Side-chain swaps in a minibinder for a bacterial UPF0758 protein

The target is a bacterial UPF0758 domain-containing protein, or possibly one domain of it: MIKKTKATKIAKNKGNKTVSRGYPGGKMERLGPETLTDSELLAVIISAGIPGKSAEKIADDIIRNFGSFRGIAGQPYEKFQEIEGLGKVKIHRLAAAFEIATRIVDEVLKEYNIRLRKKKL

The starting minibinder is: SEIERLKFEILVTQLQIKRKKRAIGAIEQERRELIAAIAELRADGGDNEEEIENAEDILASDERSLRENRAKLRALIAELNRLIRELKAAQ

Predicted complex (target, then binder):
């Protein structure tokens, strides 16, 4: 059997039609989360689109409106409500993800500061 | 101290560069495999139009990811070079 590779299986595996084209969850599984674009990562977090607007398009709008992950962080709830397709659940998912990221940054900074203080002593 | 801060930032940036290079390599490998798979499906002579279209959609997605990842790698390398210059100036 010629090329029973992962790529041949990917080409033949259609999934269901609602997730077949450009779905970031599939890319995450095949290649890992580090390979996704910022918009694709947001699309995974918000999970689903709405009729007529894919999760990826909603994620593109988020990036367009706020510029970057840093620009998204700390935005008030009301600003996200202005983006079509972002309901309460999706906004809460985003808020939770960014709060987790904030806590990780805080932990790294605390460890860095502790190391600096110990070296001075 | 400023020197110790810079050394830590250099280490973190180097790790981020390594991680990004690994991600780019994975995308490049999948792209090569999909190109080969499309060629096989076309040469097969069967009705593979749907599989070819799906593979081409994945290729387009991978090329978008590759462009963004390469841009981020370039930014990380520029940051590393800046940090190295600052460290040399502080020493």
């Amino acid at each position: 059997m010629i090329k029973k590779t992962k790529a041949t299986k990917i080409a033949k595996n259609k999934g269901n039609k609602t997730v077949s084209r450009g779905y970031p969850g599939g890319k995450m599984e095949r290649l890992g989360p580090e390979t996704l674009t910022d918009s694709e990562l947001l699309a995974v977090i918000i999970s689903a689109g709405i009729p007529g607007k894919s999760a990826e398009k909603i994620a593109d709008d988020i990036i367009r409106n706020f510029g970057s992950f840093r620009g998204i962080a700390g935005q008030p709830y009301e600003k996200f409500q202005e983006i079509e397709g972002l309901g309460k659940v999706k906004i809460h998912r985003l808020a939770a993800a960014f709060e987790i990221a904030t806590r990780i940054v805080d932990e790294v900074l605390k460890e860095y500061n502790i190391r600096l203080r110990k070296k001075k002593l | 101290s400023e020197i110790e801060r810079l050394k830590f930032e250099i280490l973190v940036t180097q790790l981020q560069i390594k991680r990004k290079k690994r991600a780019i390599g994975a995308i490049e490998q999948e792209r090569r495999e999909l190109i080969a798979a499309i060629a096989e499906l076309r040469a097969d002579g069967g009705d593979n139009e749907e599989e070819i279209e799906n593979a081409e959609d994945i290729l387009a997605s991978d090329e978008r990811s590759l462009r963004e990842n390469r841009a981020k790698l370039r930014a990380l390398i520029a940051e590393l070079n800046r940090l190295i210059r600052e460290l040399k100036a502080a020493q």

All structures and changes in binding described here are computer predictions, not lab measurements.

The first step pairs N54F with K72R in the binder's second helix, and the result is inferior by the score. N54 hydrogen-bonds to the backbone of target I10 and A11. Phenylalanine cannot do that, and instead lies against target I10, N13, K14, K17 and S20. Arginine at 72 keeps the salt bridge to target D38, so the lost hydrogen bonds are the likelier cause, though the swaps are not tested apart. The starting design remains the parent, the best design so far.

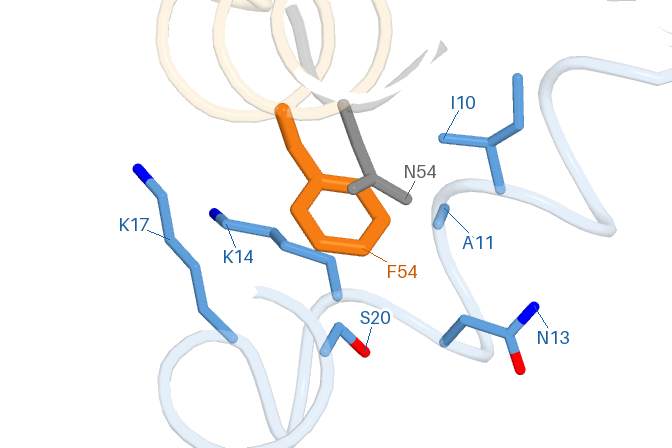
N54F near target I10, A11, N13, K14, K17 and S20, with the old side chain gray, the new one orange and target residues blue. In every panel, a dashed line is a polar contact in that particular model; some don't hold up in repeat predictions, and the text doesn't count them.

Next comes E68H, which is expected to hurt. In the second helix, E68 rests on target T37 and hydrogen-bonds to the backbone of target D38, despite sitting near that residue's negative charge. Histidine removes the repulsion and keeps the T37 contact, but loses the hydrogen bond, which may be worth more.

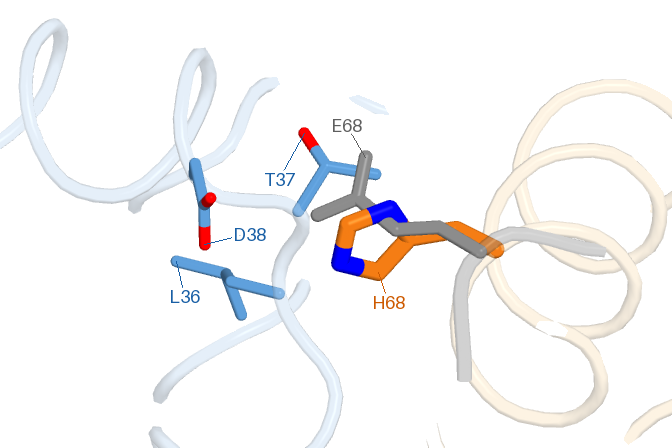
E68H beside target L36, T37 and D38.

Combining R19L with D62S is expected to hurt badly, and the model no longer places the binder reliably. In the parent, first-helix R19 leans on target E34, while second-helix D62 only grazes target K27, R30 and L31. Each swap removes a charge near an opposite charge on the target, which could matter, but the blame cannot be divided.

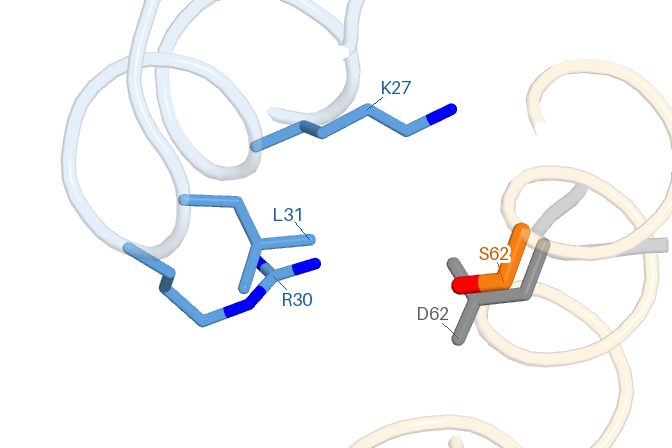
D62S with target K27, R30 and L31.

E4D leaves the score about level. Near the start of the first helix, E4 just brushes target L116 and K119. The shorter aspartate forms a salt bridge with K119, while the one between binder E53 and target R21 disappears. With no net gain, the parent stays.

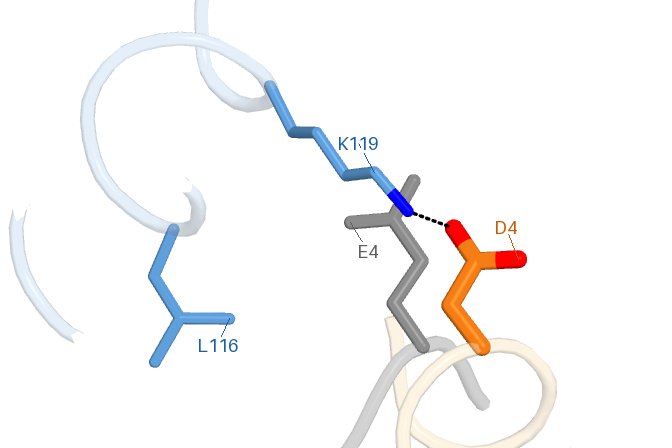
E4D next to target L116 and K119.

With E51Q, the expected change is negligible. Glutamine sits against target A11 and K12 as the glutamate does, suggesting that this second-helix position does not need its charge. Elsewhere, binder D62 gains a salt bridge to target R30 and binder N54 loses its bond to the target I10 backbone. The swap is not kept.

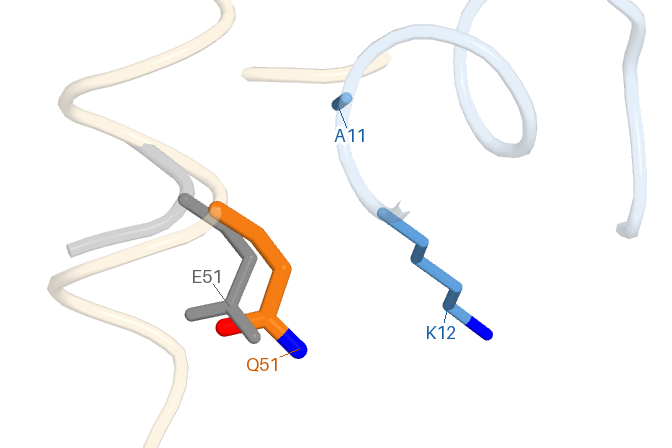
E51Q against target A11 and K12.

E30K and N54T together are inferior by the score, and the binder's placement becomes uncertain. First-helix E30 forms a salt bridge with target R30 and touches target L31, so lysine would set positive against positive. Threonine at 54 may be too short to reach the backbone that asparagine bonds to. Either swap could be responsible.

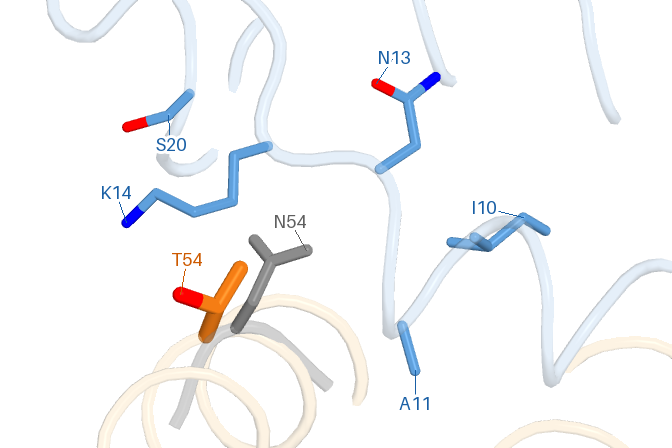
N54T, with the variant laid onto the earlier design's pose, near target I10, A11, N13, K14 and S20.

Swapping in isoleucine with E33I makes little difference to the score. Both old and new side chains meet target A7 from the first helix, so a greasier residue finds no new partner. Two polar contacts elsewhere drop out, and the parent is unchanged.

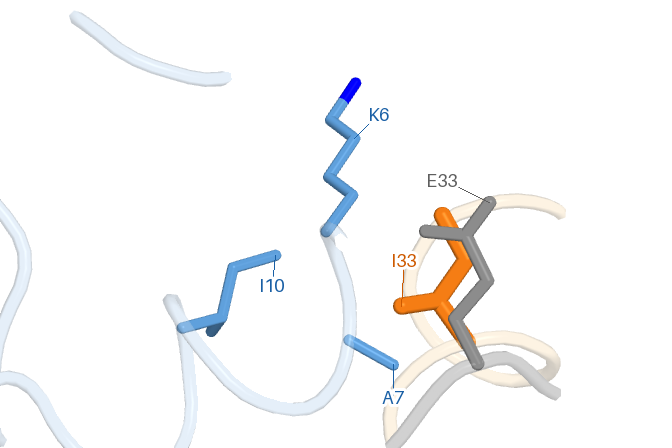
E33I alongside target K6, A7 and I10.

The pair S61R and E68A is expected to hurt. In the second helix, S61 hydrogen-bonds to target K27 and E40, whereas arginine only skims target Y23. Alanine at 68 gives up the bond to the target D38 backbone and hardly reaches T37. The whole binder shifts, plausibly because two polar anchors go at once.

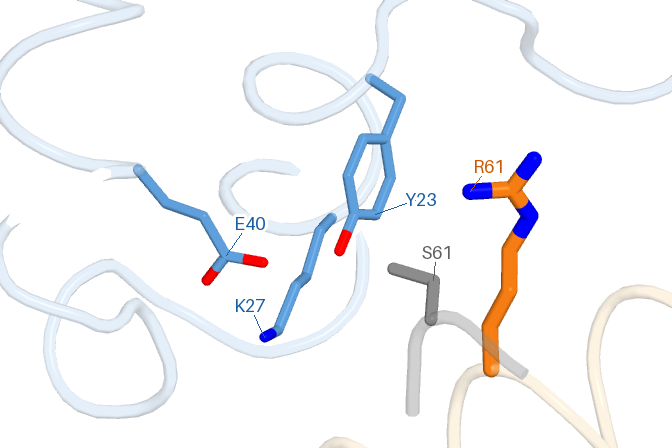
S61R with target Y23, K27 and E40.

I27L and A36E, both in the first helix, give a design that is superior by the score. I27 contacts target T35, and leucine, which branches farther from the backbone, reaches target L31 as well. Position 36 has no lasting target contact before or after, so wider nonpolar packing at 27 is the more natural explanation, though it is not isolated. Binder E4 also gains contacts with target Y112 and L116. Both swaps enter the parent.

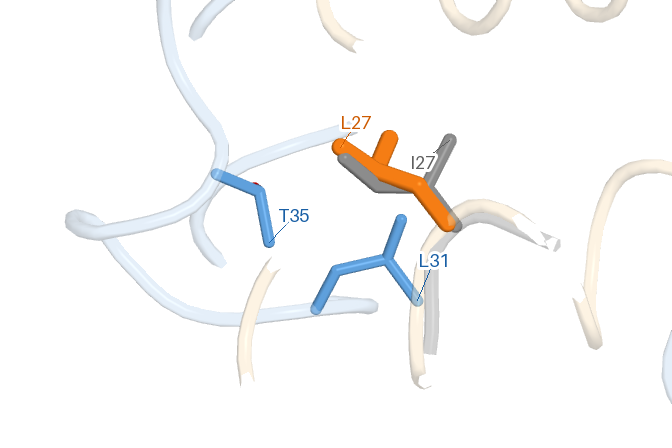
I27L facing target L31 and T35.

On this new parent, F8W with N69R is far inferior by the score, and no dependable binding position emerges. First-helix F8 lies against target Y112, and second-helix N69 hydrogen-bonds to the backbone of target T35. Both replacements are larger and one adds a charge, so crowding is possible at either site.

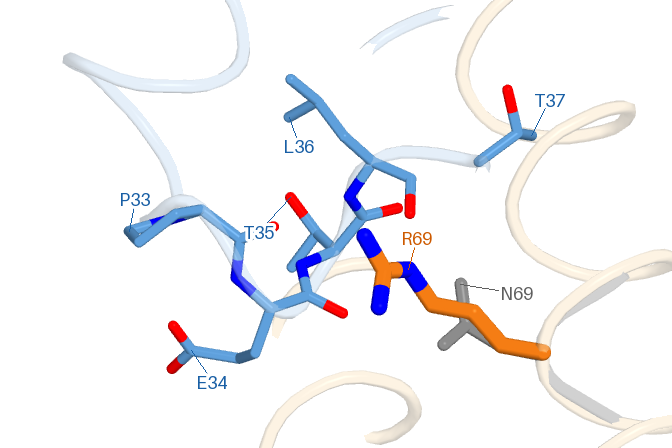
N69R, with the variant laid onto the earlier design's pose, near target P33, E34, T35, L36 and T37.

A large loss is expected from E30K combined with E53W, and the model again cannot settle on a placement. In the parent, binder E30 pairs with target R30, and second-helix E53 with target R21, so both salt bridges are given up. E30K has now appeared in two inferior designs, which casts suspicion on the charge reversal without proving it responsible.

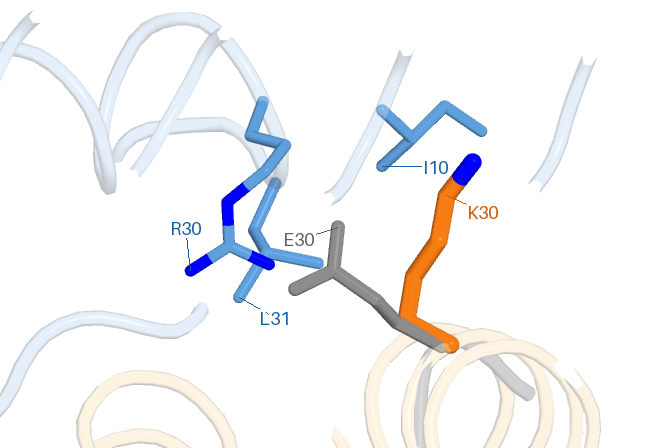
E30K near target I10, R30 and L31.

S65W is expected to hurt. From the second helix, the small S65 hydrogen-bonds to target K27, E40 and the backbone of T35. Tryptophan replaces that network with packing against target K27 and L31, and binder E4 and R5 lose their contacts at target Y112 and L116. Added surface appears to be a poor trade for those bonds.

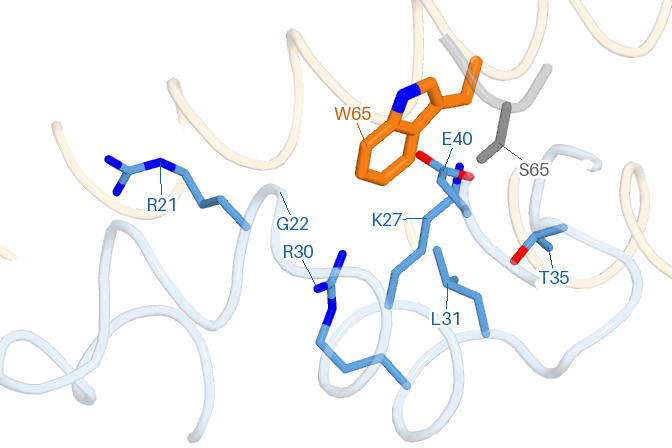
S65W among target R21, G22, K27, R30, L31, T35 and E40.

A26L together with I58M is expected to help. In the first helix, A26 scarcely reaches target L31, while leucine settles against target T35. In the second, I58 contacts target I10, and the longer, flexible methionine adds R21 and R30, whose side chains have nonpolar stems. Binder R22 also gains a salt bridge to target E34, and binder S61 a hydrogen bond to the target G22 backbone. Either swap may supply the benefit, and both are carried forward.

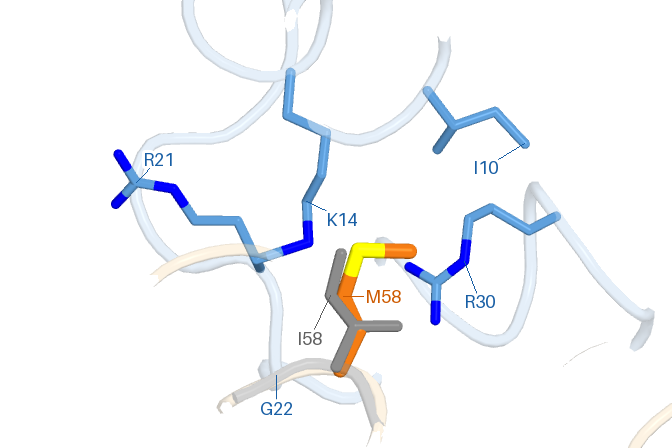
I58M with target I10, K14, R21, G22 and R30.

N69L on its own is superior by the score and joins the parent. The asparagine's hydrogen bond to the target T35 backbone gives way to leucine packing on that same residue. Binder L26 and L27 already touch T35, so the new leucine may extend a nonpolar cluster around it that is worth more than the bond.

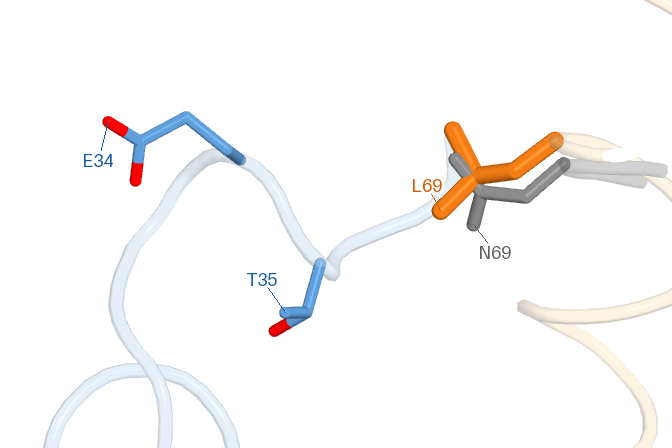
N69L beside target E34 and T35.

The step combining E51Y with L69N comes out inferior by the score. Tyrosine at 51 touches target K12 just as glutamate does, while asparagine at 69 trades the packing on target T35 for its old backbone bond. Since this undoes the previous gain, the reversal probably accounts for at least part of the drop. L69 stays in the parent.

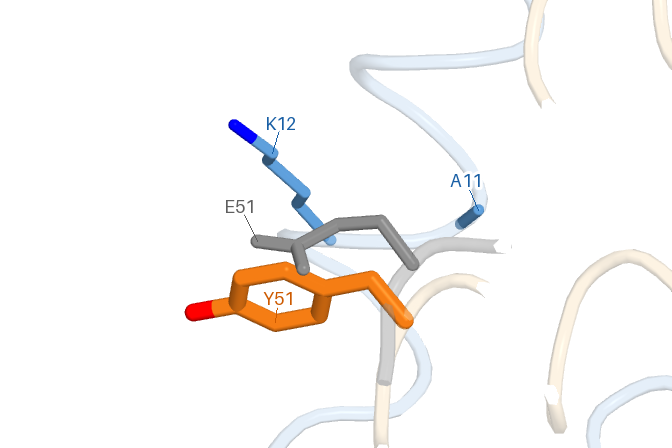
E51Y near target A11 and K12.

S65L is expected to hurt severely, leaving the binder without a reliable placement. Leucine has no way to replace the serine's hydrogen bonds to target K27, E40 and T35. As with tryptophan, a larger side chain seems ill-suited to this polar spot, though the contacts do not show why leucine fares worse.

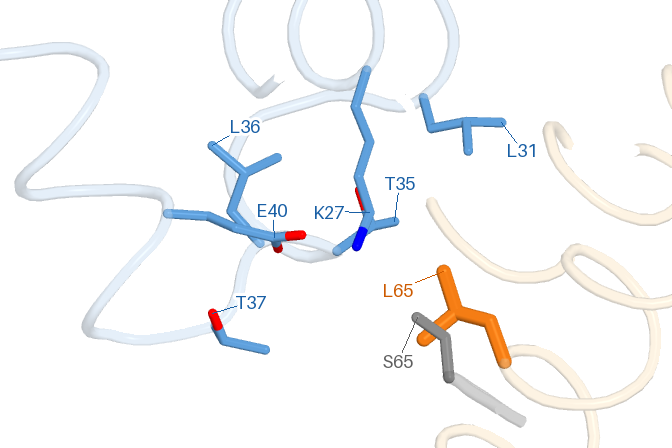
S65L among target K27, L31, T35, L36, T37 and E40.

F8M plus L11N scores much like the parent and is not adopted. Methionine takes over the packing on target Y112, suggesting that an aromatic ring is not essential there. Position 11, also in the first helix, has no persistent target contact with either residue. New salt bridges from binder E51 to target K14 and from binder R64 to target E40 bring no clear net benefit.

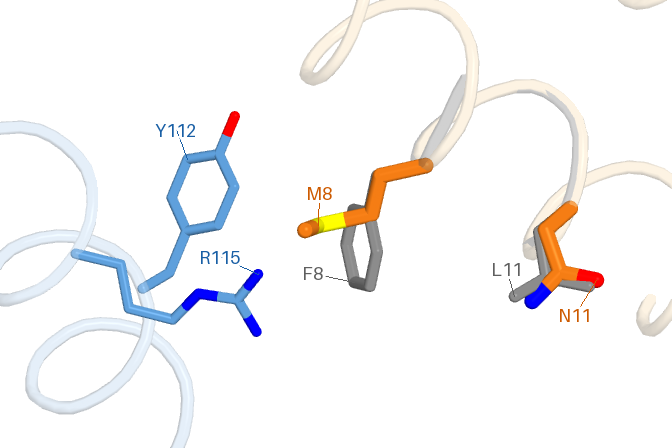
F8M and L11N, with the old binder laid onto the new pose, near target Y112 and R115.

R5F is expected to be roughly neutral, so the parent stands. By now first-helix R5 only grazes target Y112, and phenylalanine makes no stable target contact, so there is apparently little to lose or gain.

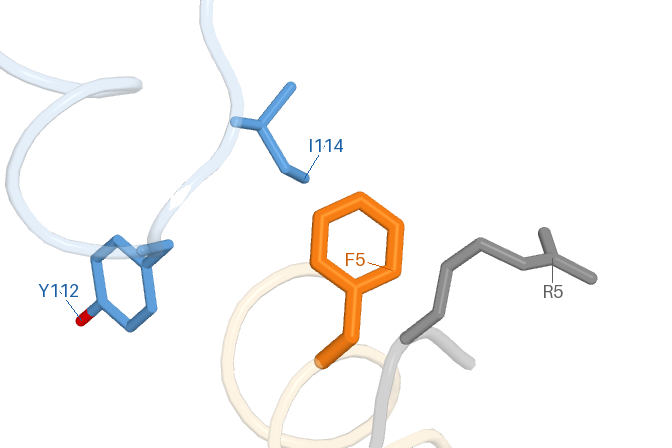
R5F near target Y112 and I114.

The best design overall carries A26L, I27L, A36E, I58M and N69L. It is far superior to the start by the score, and its interface is predicted with confidence. Its sequence is: SEIERLKFEILVTQLQIKRKKRAIGLLEQERRELIEAIAELRADGGDNEEEIENAEDMLASDERSLRELRAKLRALIAELNRLIRELKAAQ

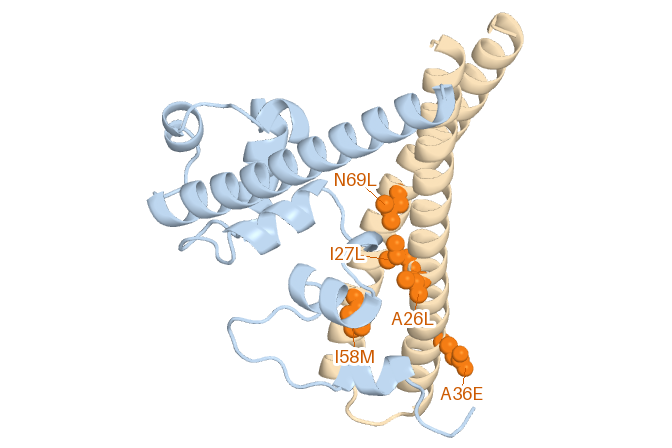
The whole final complex, with the target pale blue, the binder pale orange and side chains that differ from the start as orange spheres.

For this target, the predictions favor nonpolar packing around target L31 and T35, supplied by binder A23 and leucines at 26, 27 and 69. Of these, only L69 is shown to help on its own. The best design also has a long, flexible methionine at binder 58 spanning target I10, R21 and R30. Binder L34 and A37 cover target A7, and position 8 meets target Y112 with phenylalanine or, apparently just as well, methionine.

Alongside that packing, the predictions favor keeping specific polar contacts. The clearest cases are the small serine at binder 65, bonded to target K27, E40 and T35, and the glutamate at binder 68, bonded to the target D38 backbone. Evidence from paired swaps also supports keeping binder N54 on the target A11 backbone, binder S61 by target G22 and K27, and acidic binder residues at 30 and 62 facing target R30. Binder K72 supplies a positive partner for target D38.

The predictions argue against bulky nonpolar residues at binder 65 and histidine at 68 and, less certainly, against lysine at 30, arginine at 61 or 69, and tryptophan at 8. The single swaps tried at binder 4, 5, 33 and 51 change little, so these positions look more forgiving.